# Reading mutations in a minibinder against a Deferribacter DUF3783 protein

The surface this binder covers combines a helix bearing exposed isoleucines, the edge of a beta strand, neighbouring loops and a second helical stretch rich in charged residues. It belongs to a DUF3783 domain-containing protein from Deferribacter, possibly shown here as just one domain.

Target sequence: MRTTKILVCGMGEIEFGALCKMCEKEKFDEPVIVFEGHKDLLVKDLLKFQPDVENKKATKERMILFNDMPQQEIIRFIETYKKYGFPKPLFCVVTEHNVEWSIEYLLSHLVKEREEVERYHRMRQKR

Starting binder, 63 residues: MEEEEELRRDVWFIVLYIDGNTVYMFVRTEGGVKYKEVEAKDEEEEREILERFFREFFRRAYR

This is the structural model for those sequences.
């Protein structure tokens, strides 16, 4: 019914509980965790409803995915997250294009883009 | 009249990563790929960098 504004990958349940407390205290929407068992599901479907799954292991990649949030709130979340000392994630935004992707497909693109950035840095450091 | 922000329709995805005081942003659009990397001296400058990165890809609209 209500569309999720914050999807979280790559956290264990204890760490996710701490994130939920941060969001409650700092007045963000309640985040929804994505487990390995969800990775074949589409972003658009997970934004509407998180089905129960048996595989509740954290995904390999840590990602925080924002949906339908003003940029000022996204920036506030990023700053708050960092101040609370959580491990660094990849931050991503839902678009009209990637909302149609599976979580697994989205995560694979994030990894590919990070590898491109690393290659770009190596090329720039060569003289 | 309300001002609203909306993401440009040509944006496929935005990836943002912050390591220390360096902000990394990678954006894939229909027209190609854009990469930005800026080192901030403090938290105030980091916020300004984030605002500048996002301003390029969000547009104001009225409803």

All structures and binding changes described here are computational predictions rather than experimental observations. Each candidate is made from the best design so far and compared with it. Mutations are always in the binder, and residues numbered above 63 belong to the target.

## Phe54Tyr

Problem: What happens when Phe54, in the binder's helix, becomes tyrosine?

Solution: The candidate underperforms in silico by a wide margin and is dropped. Like phenylalanine, tyrosine rests against target Gln71, Ile74 and Ile75, although binder Val15 loses target Leu90. The added hydroxyl probably brings unwelcome bulk and polarity to a largely greasy patch.

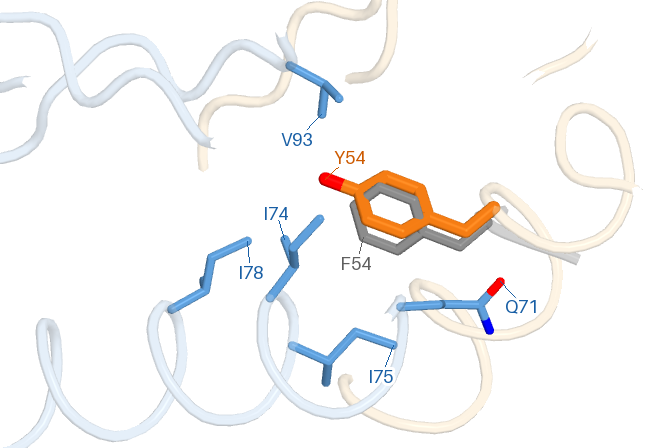
Phe54Tyr near target Gln71, Ile74 and Ile75, with the old side chain in gray, the new one in orange and target residues in blue. The close-ups each come from a single predicted structure, whose polar contacts are dashed; the discussion ignores those that don't recur across predictions.

## Tyr17Lys

Problem: How does lysine fare in place of Tyr17, on the binder's first strand?

Solution: Predicted binding is about the same, so tyrosine stays. The ring touches target Lys88 and Leu90, while lysine keeps only Leu90. Its long hydrocarbon stem may substitute for part of the ring.

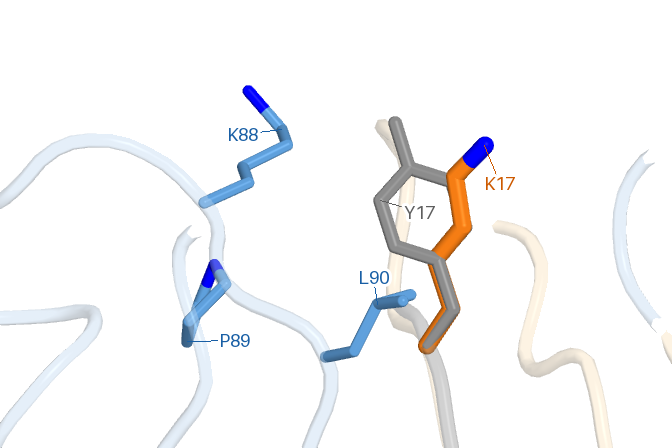
Tyr17Lys beside target Lys88, Pro89 and Leu90.

## Trp12Glu

Problem: What follows from replacing Trp12, on the first strand, with glutamate?

Solution: The two designs perform alike in silico, and Trp12 is retained. Glutamate preserves the backbone hydrogen bond to target Thr95 and the contact with His97, but loses the bond to Asn98. Binder Tyr17's strand neighbour Phe13 gains target Leu106. A position that bonds through its backbone may depend little on its side chain.

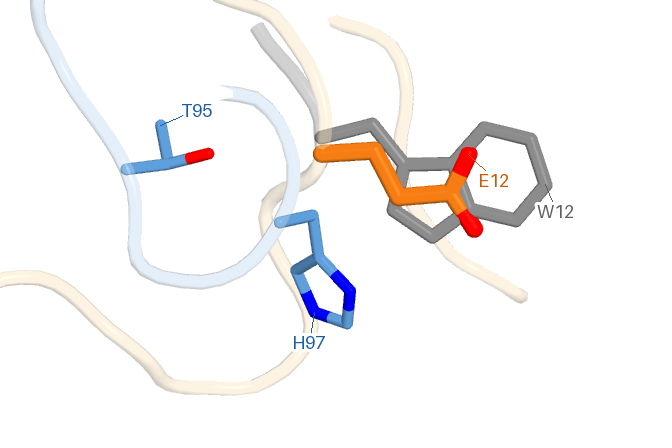
Trp12Glu with target Thr95 and His97.

## Tyr35Phe

Problem: Does removing the hydroxyl of Tyr35, on the third strand, matter?

Solution: Predicted binding hardly moves, and the mutation is not kept. The ring still meets target Val117 but no longer reaches Tyr120, suggesting that this outer contact contributes little.

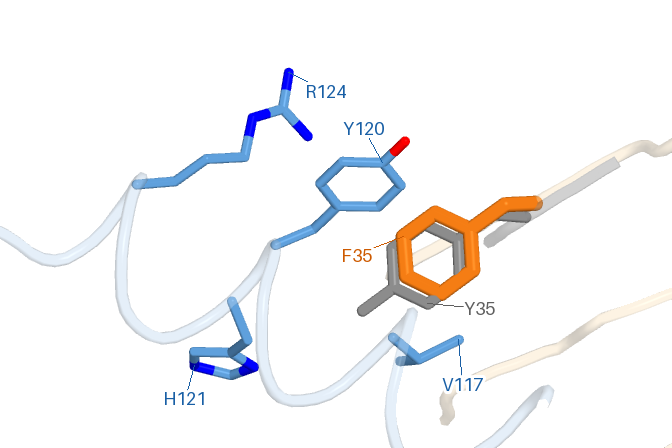
Tyr35Phe near target Val117, Tyr120, His121 and Arg124.

## Arg9Lys

Problem: What is the effect of exchanging Arg9, in a binder loop, for lysine?

Solution: The candidate ties in silico, leaving arginine in place. Lysine still lies against target Glu96 and makes the backbone hydrogen bond to His97, but the salt bridge with Glu96 disappears. Competition from water may make that bridge worth little.

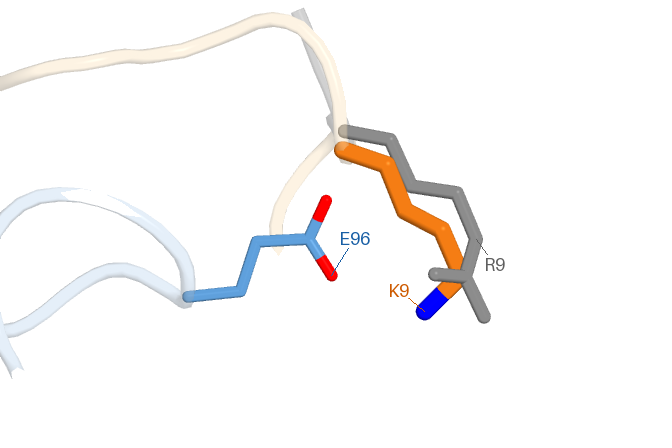
Arg9Lys next to target Glu96.

## Arg55Gln

Problem: How does the design respond when Arg55, in the helix, becomes glutamine?

Solution: No real change in binding is predicted, and Arg55 remains. Either residue only grazes target Gln71, so removing the charge disturbs little at the interface.

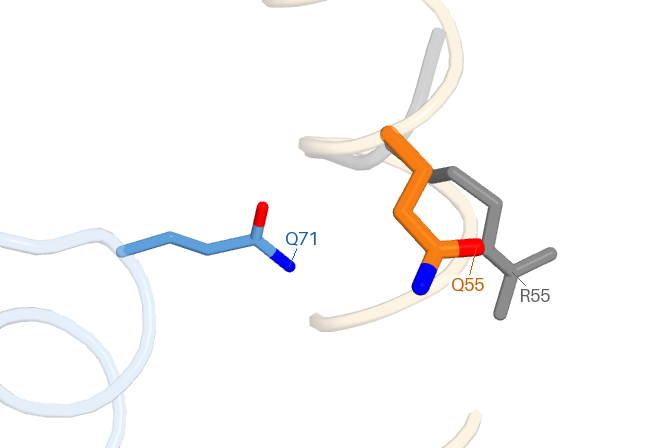
Arg55Gln next to target Gln71.

## Ile18Asn

Problem: What does asparagine do in place of Ile18, on the first strand?

Solution: It is predicted to weaken binding and is rejected. Isoleucine brushes target Ile78, Lys82 and Lys88; asparagine brushes only the lysines, while binder Leu7 gains target Val93. Such faint contacts explain little. Isoleucine favors strands far more than asparagine does, so it may help hold the binder's shape.

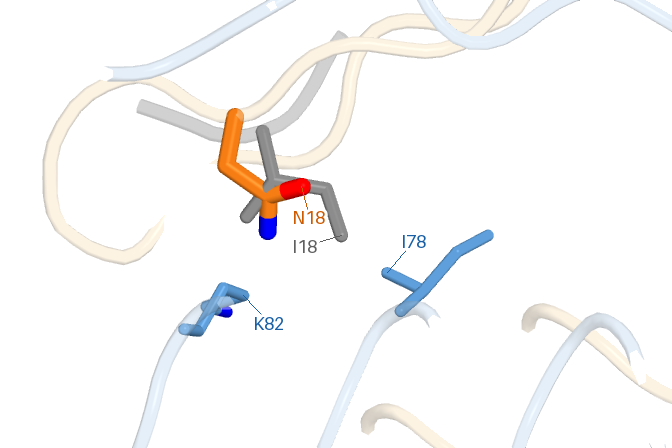
Ile18Asn near target Ile78 and Lys82.

## Phe54Leu

Problem: What happens when the helix residue Phe54 becomes leucine?

Solution: This candidate outperforms the starting binder in silico and becomes the best design so far. Leucine keeps target Gln71 and Ile75 but gives up Ile74. Elsewhere, binder Leu7 gains Val93, while Leu16 loses its packing with Phe91, Tyr35 loses Tyr120, and Glu37 loses its salt bridge to Arg124.

Those losses do not explain an improvement. A compact, nonpolar side chain may simply let the binder's helix settle more comfortably against the target's.

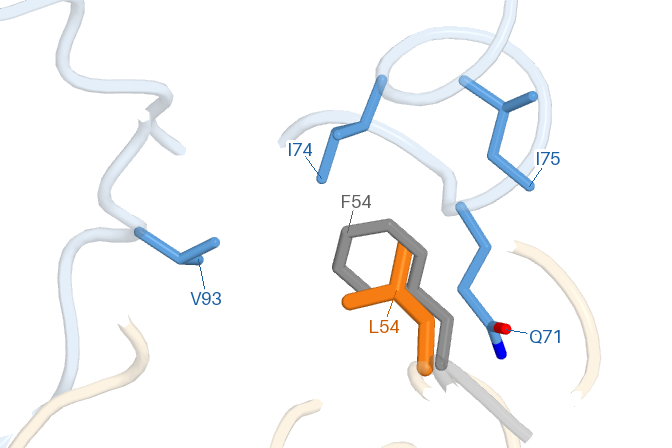
Phe54Leu among target Gln71, Ile74, Ile75 and Val93.

## Trp12Glu with Leu54 in place

Problem: How does glutamate at position 12 fare now that the binder carries Leu54?

Solution: Predicted binding is again essentially unchanged, and tryptophan stays. Glutamate keeps the backbone hydrogen bonds to target Thr95 and Asn98 and still touches His97, though binder Val11 loses its backbone bond to Thr95. The large ring appears dispensable in both settings.

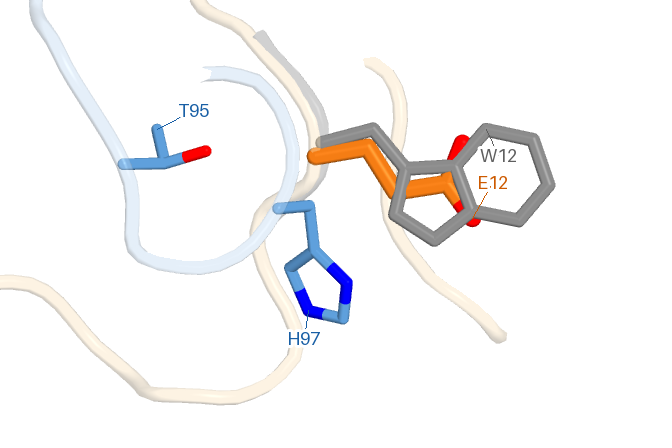
Trp12Glu alongside target Thr95 and His97.

## Phe13Tyr

Problem: What comes of adding a hydroxyl to Phe13, on the first strand?

Solution: The mutation is predicted to strengthen binding and is carried forward with Leu54. The ring remains nestled among target Trp101, His109, Leu110 and Glu113, and now forms a hydrogen bond to Glu113. This plausibly explains the gain, since the hydroxyl finds a partner without sacrificing the ring's packing.

Other contacts shift too. Binder Val11 gains target Thr95, Tyr17 gains Arg114, and Arg47 bonds to Gln72, while Leu7 loses Val93.

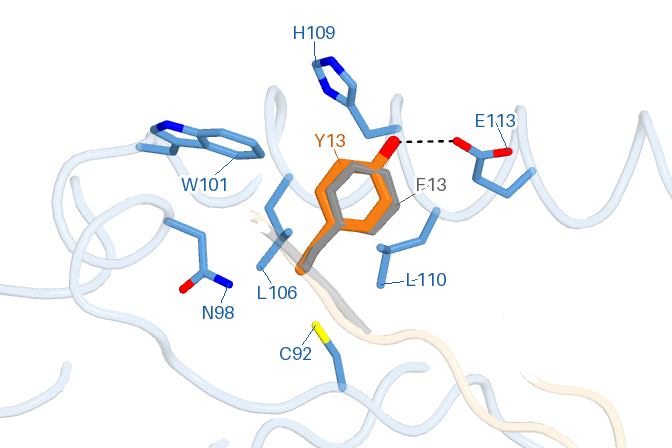
Phe13Tyr among target Trp101, His109, Leu110 and Glu113.

## Glu46Pro

Problem: How does proline fare in place of Glu46, in the helix?

Solution: Binding is predicted to weaken sharply, so glutamate is kept. Glu46 lies against target Lys82 and forms a salt bridge with it, whereas proline hardly reaches it. New hydrogen bonds from binder Gly20 to Lys82 and Glu51 to Gln72 come with lost packing of Val11 against Thr95 and Tyr17 against Leu90. Proline can also distort a helix, so the missing bridge may be only part of the cause.

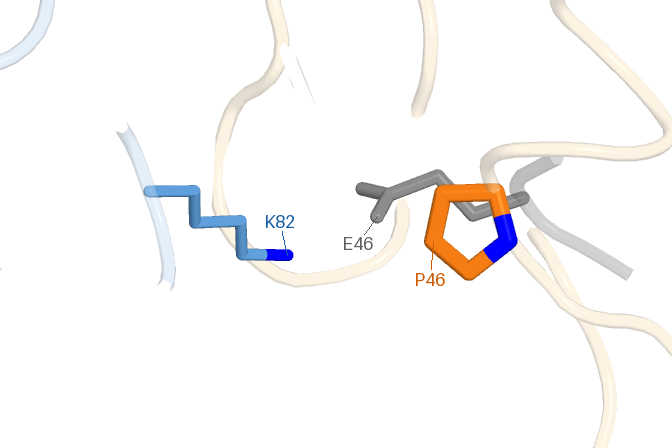
Glu46Pro next to target Lys82.

## Leu54Glu

Problem: What results from putting glutamate at helix position 54?

Solution: The candidate heavily underperforms in silico, and leucine stays. Glutamate touches target Ile74 as well as Gln71 and Ile75, but burying a charge beside isoleucines is probably costly. Binder Trp12 gains Trp101 and Phe26 gains Val117, while Glu5, Leu7 and Arg9 lose interactions with Gln71, Thr95 and Glu96, respectively.

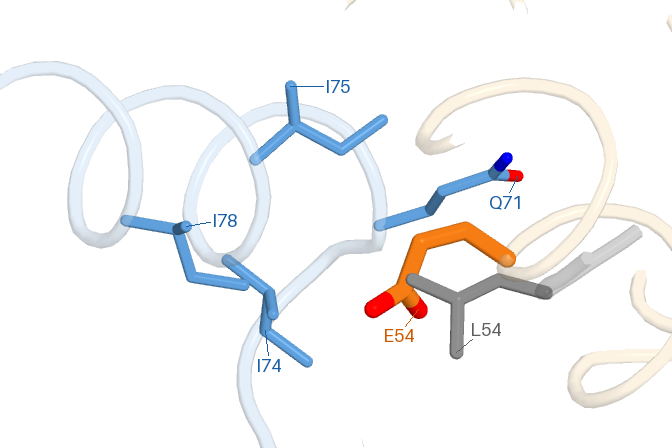
Leu54Glu among target Gln71, Ile74, Ile75 and Ile78.

## Ile14Leu

Problem: Does swapping Ile14, on the first strand, for leucine make a difference?

Solution: The result is level in silico, and Ile14 is retained. Isoleucine skims target Phe91, Cys92 and Val93. With leucine, the backbone forms a hydrogen bond to the backbone of Val93, yet this strand pairing brings no predicted benefit.

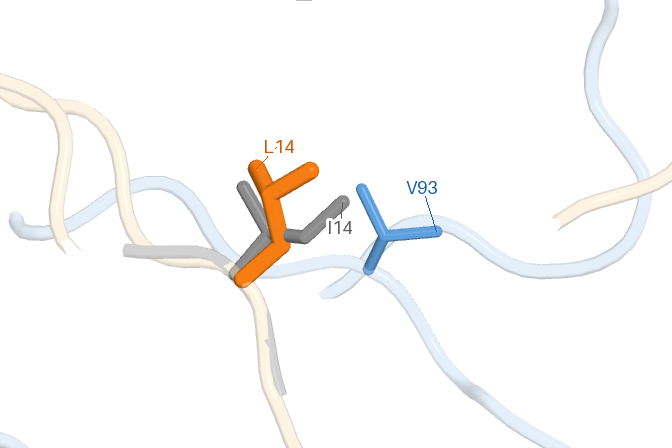
Ile14Leu beside target Val93.

## Arg55Ser

Problem: What happens when Arg55, in the helix, is shortened to serine?

Solution: Predicted binding holds steady, and the mutation is set aside. In this design, position 55 makes a backbone hydrogen bond to target Gln71, which serine preserves. Binder Glu5 gains Pro70 and Arg47 loses its bond to Gln72. As with glutamine, the side chain seems to matter little.

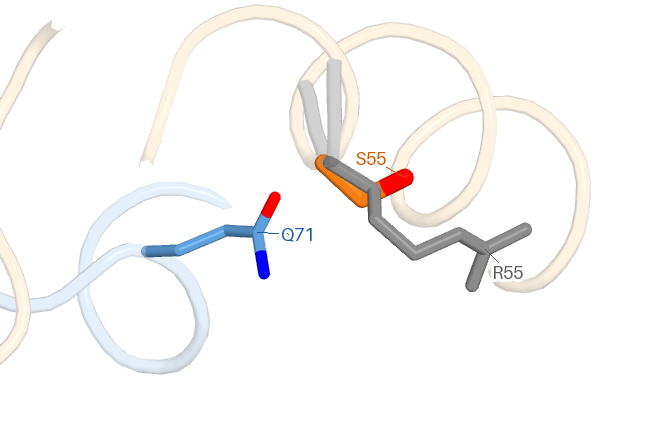
Arg55Ser beside target Gln71.

## Arg28Lys

Problem: How does lysine compare with Arg28, on the second strand?

Solution: It neither outperforms nor underperforms in silico, so arginine remains. The salt bridge to target Glu113 vanishes, and lysine finds no lasting partner. Binder Phe26 gains Val117, while Arg47 loses its bond to Gln72. This bridge, too, appears expendable.

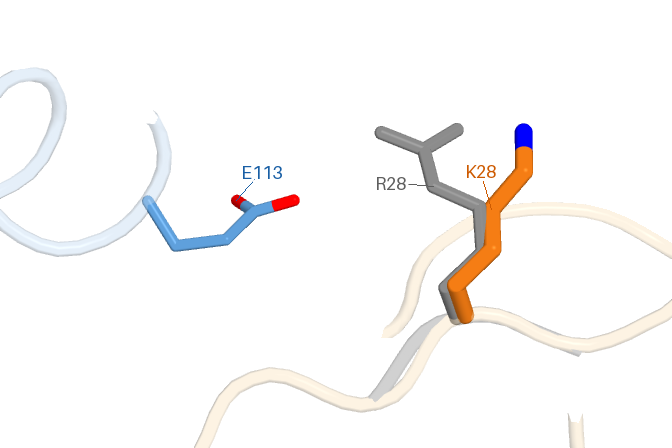
Arg28Lys near target Glu113.

## Tyr17Trp

Problem: What does tryptophan do in place of Tyr17, on the first strand?

Solution: It is predicted to strengthen binding, and joins Tyr13 and Leu54 in the best design so far. Tyrosine here touches target Leu90 and Arg114; tryptophan keeps both and extends to Val117. Its broader ring probably covers more nonpolar surface. Lysine's earlier neutral result suggests that tyrosine makes only modest use of this site.

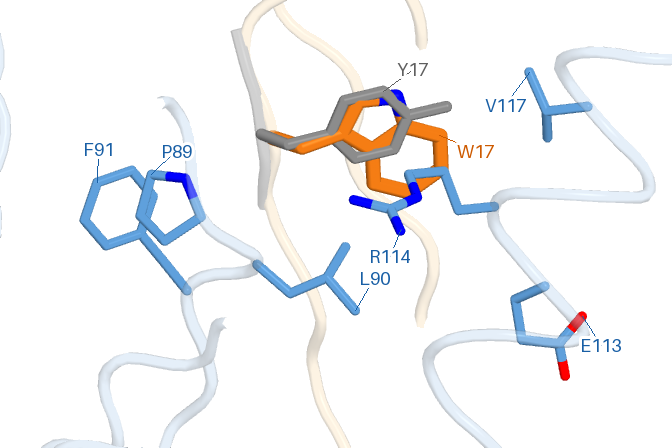
Tyr17Trp near target Leu90, Arg114 and Val117.

## Gly31Asn

Problem: What follows when Gly31, in a binder loop, becomes asparagine?

Solution: Predicted binding stays much the same, and glycine is kept. Neither residue makes a persistent contact with the target, and both commonly suit turns.

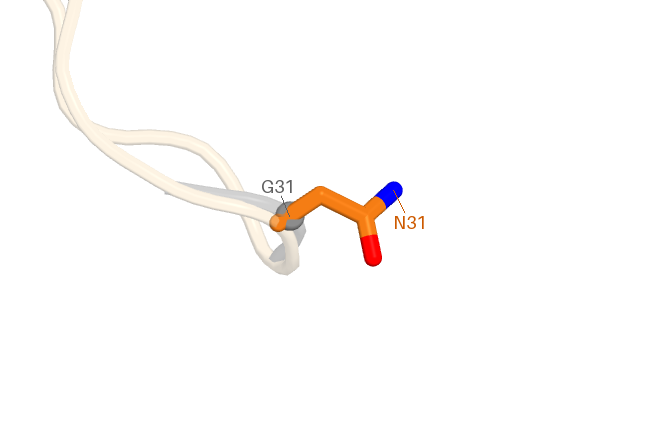
Gly31Asn, with no target residue close enough to be drawn.

## Leu54His

Problem: How does histidine fare at helix position 54?

Solution: It falls far behind leucine in silico and is discarded. Histidine keeps target Gln71 but trades Ile75 for Ile74. Binder Ile14 gains Val93 and Leu16 gains Phe91, while Leu50 loses Ile78, Val11 loses packing with Thr95, and Arg9 loses its bridge to Glu96. Together with tyrosine and glutamate, this suggests that the patch tolerates polar groups poorly.

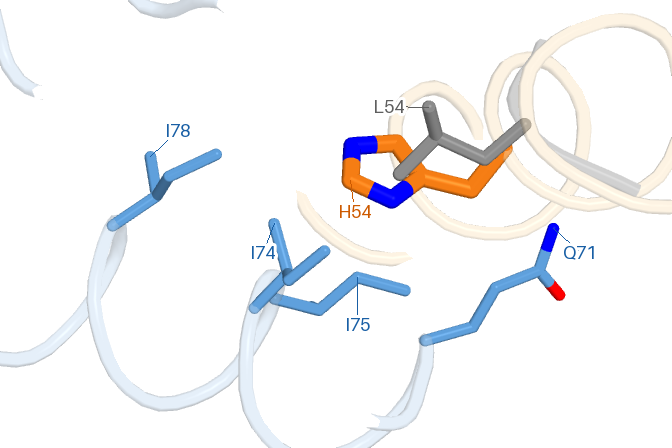
Leu54His among target Gln71, Ile74, Ile75 and Ile78.

## Leu16Tyr

Problem: What is the effect of replacing Leu16, on the first strand, with tyrosine?

Solution: A large weakening of binding is predicted, so Leu16 stays. The hydrogen bond between its backbone and that of target Phe91 survives, but binder Leu50 loses Ile75 as Leu54 gains Ile74. The contacts at position 16 do not explain the drop; the bulkier, more polar side chain may disturb the seating of the binder's helix.

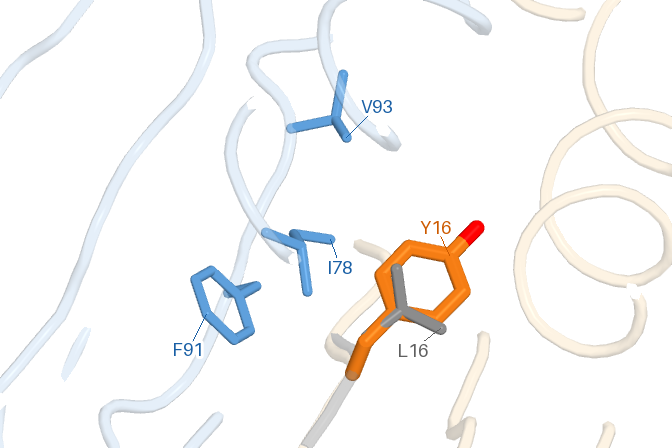
Leu16Tyr near target Ile78, Phe91 and Val93.

## The resulting design

The best design overall carries Phe13Tyr/Tyr17Trp/Phe54Leu. It far outperforms the starting binder in silico, and its interface is predicted with confidence.

Final binder: MEEEEELRRDVWYIVLWIDGNTVYMFVRTEGGVKYKEVEAKDEEEEREILERFLREFFRRAYR

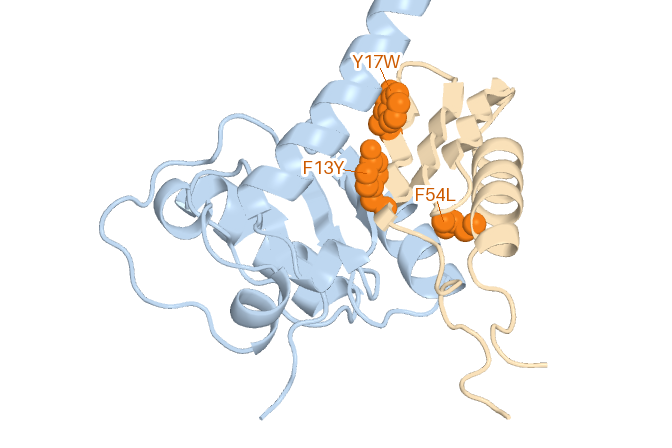
The final complex, with the target in pale blue, the binder in pale orange and side chains that differ from the start as orange spheres.

## What this target wants from a binder

Against the target helix bearing Gln71 and Ile75, the predictions favor a compact, nonpolar residue at binder position 54. Leucine does better than phenylalanine, while tyrosine, glutamate and histidine do much worse. Binder Leu50 covers the adjoining Ile75 and Ile78.

Along the binder's first strand, they favor aromatic residues matched to their surroundings. Tyr13 sits among target Trp101, His109 and Leu110 and offers a hydroxyl to Glu113, while Trp17 spans Leu90, Arg114 and Val117. Leu16, whose backbone pairs with target Phe91, is preferred to tyrosine, and Ile18 to asparagine.

Opposite target Lys82, glutamate is strongly favored over proline at position 46, whether for its charge, its fit to a helix or both. The salt bridges from Arg9 and Arg28 appear individually dispensable, and positions 12, 14, 31, 35 and 55 tolerate the replacements tried.

Overall, the predictions favor snug nonpolar packing and polar groups that have partners. They argue against polarity at position 54, a bulky polar ring at 16 and proline at 46.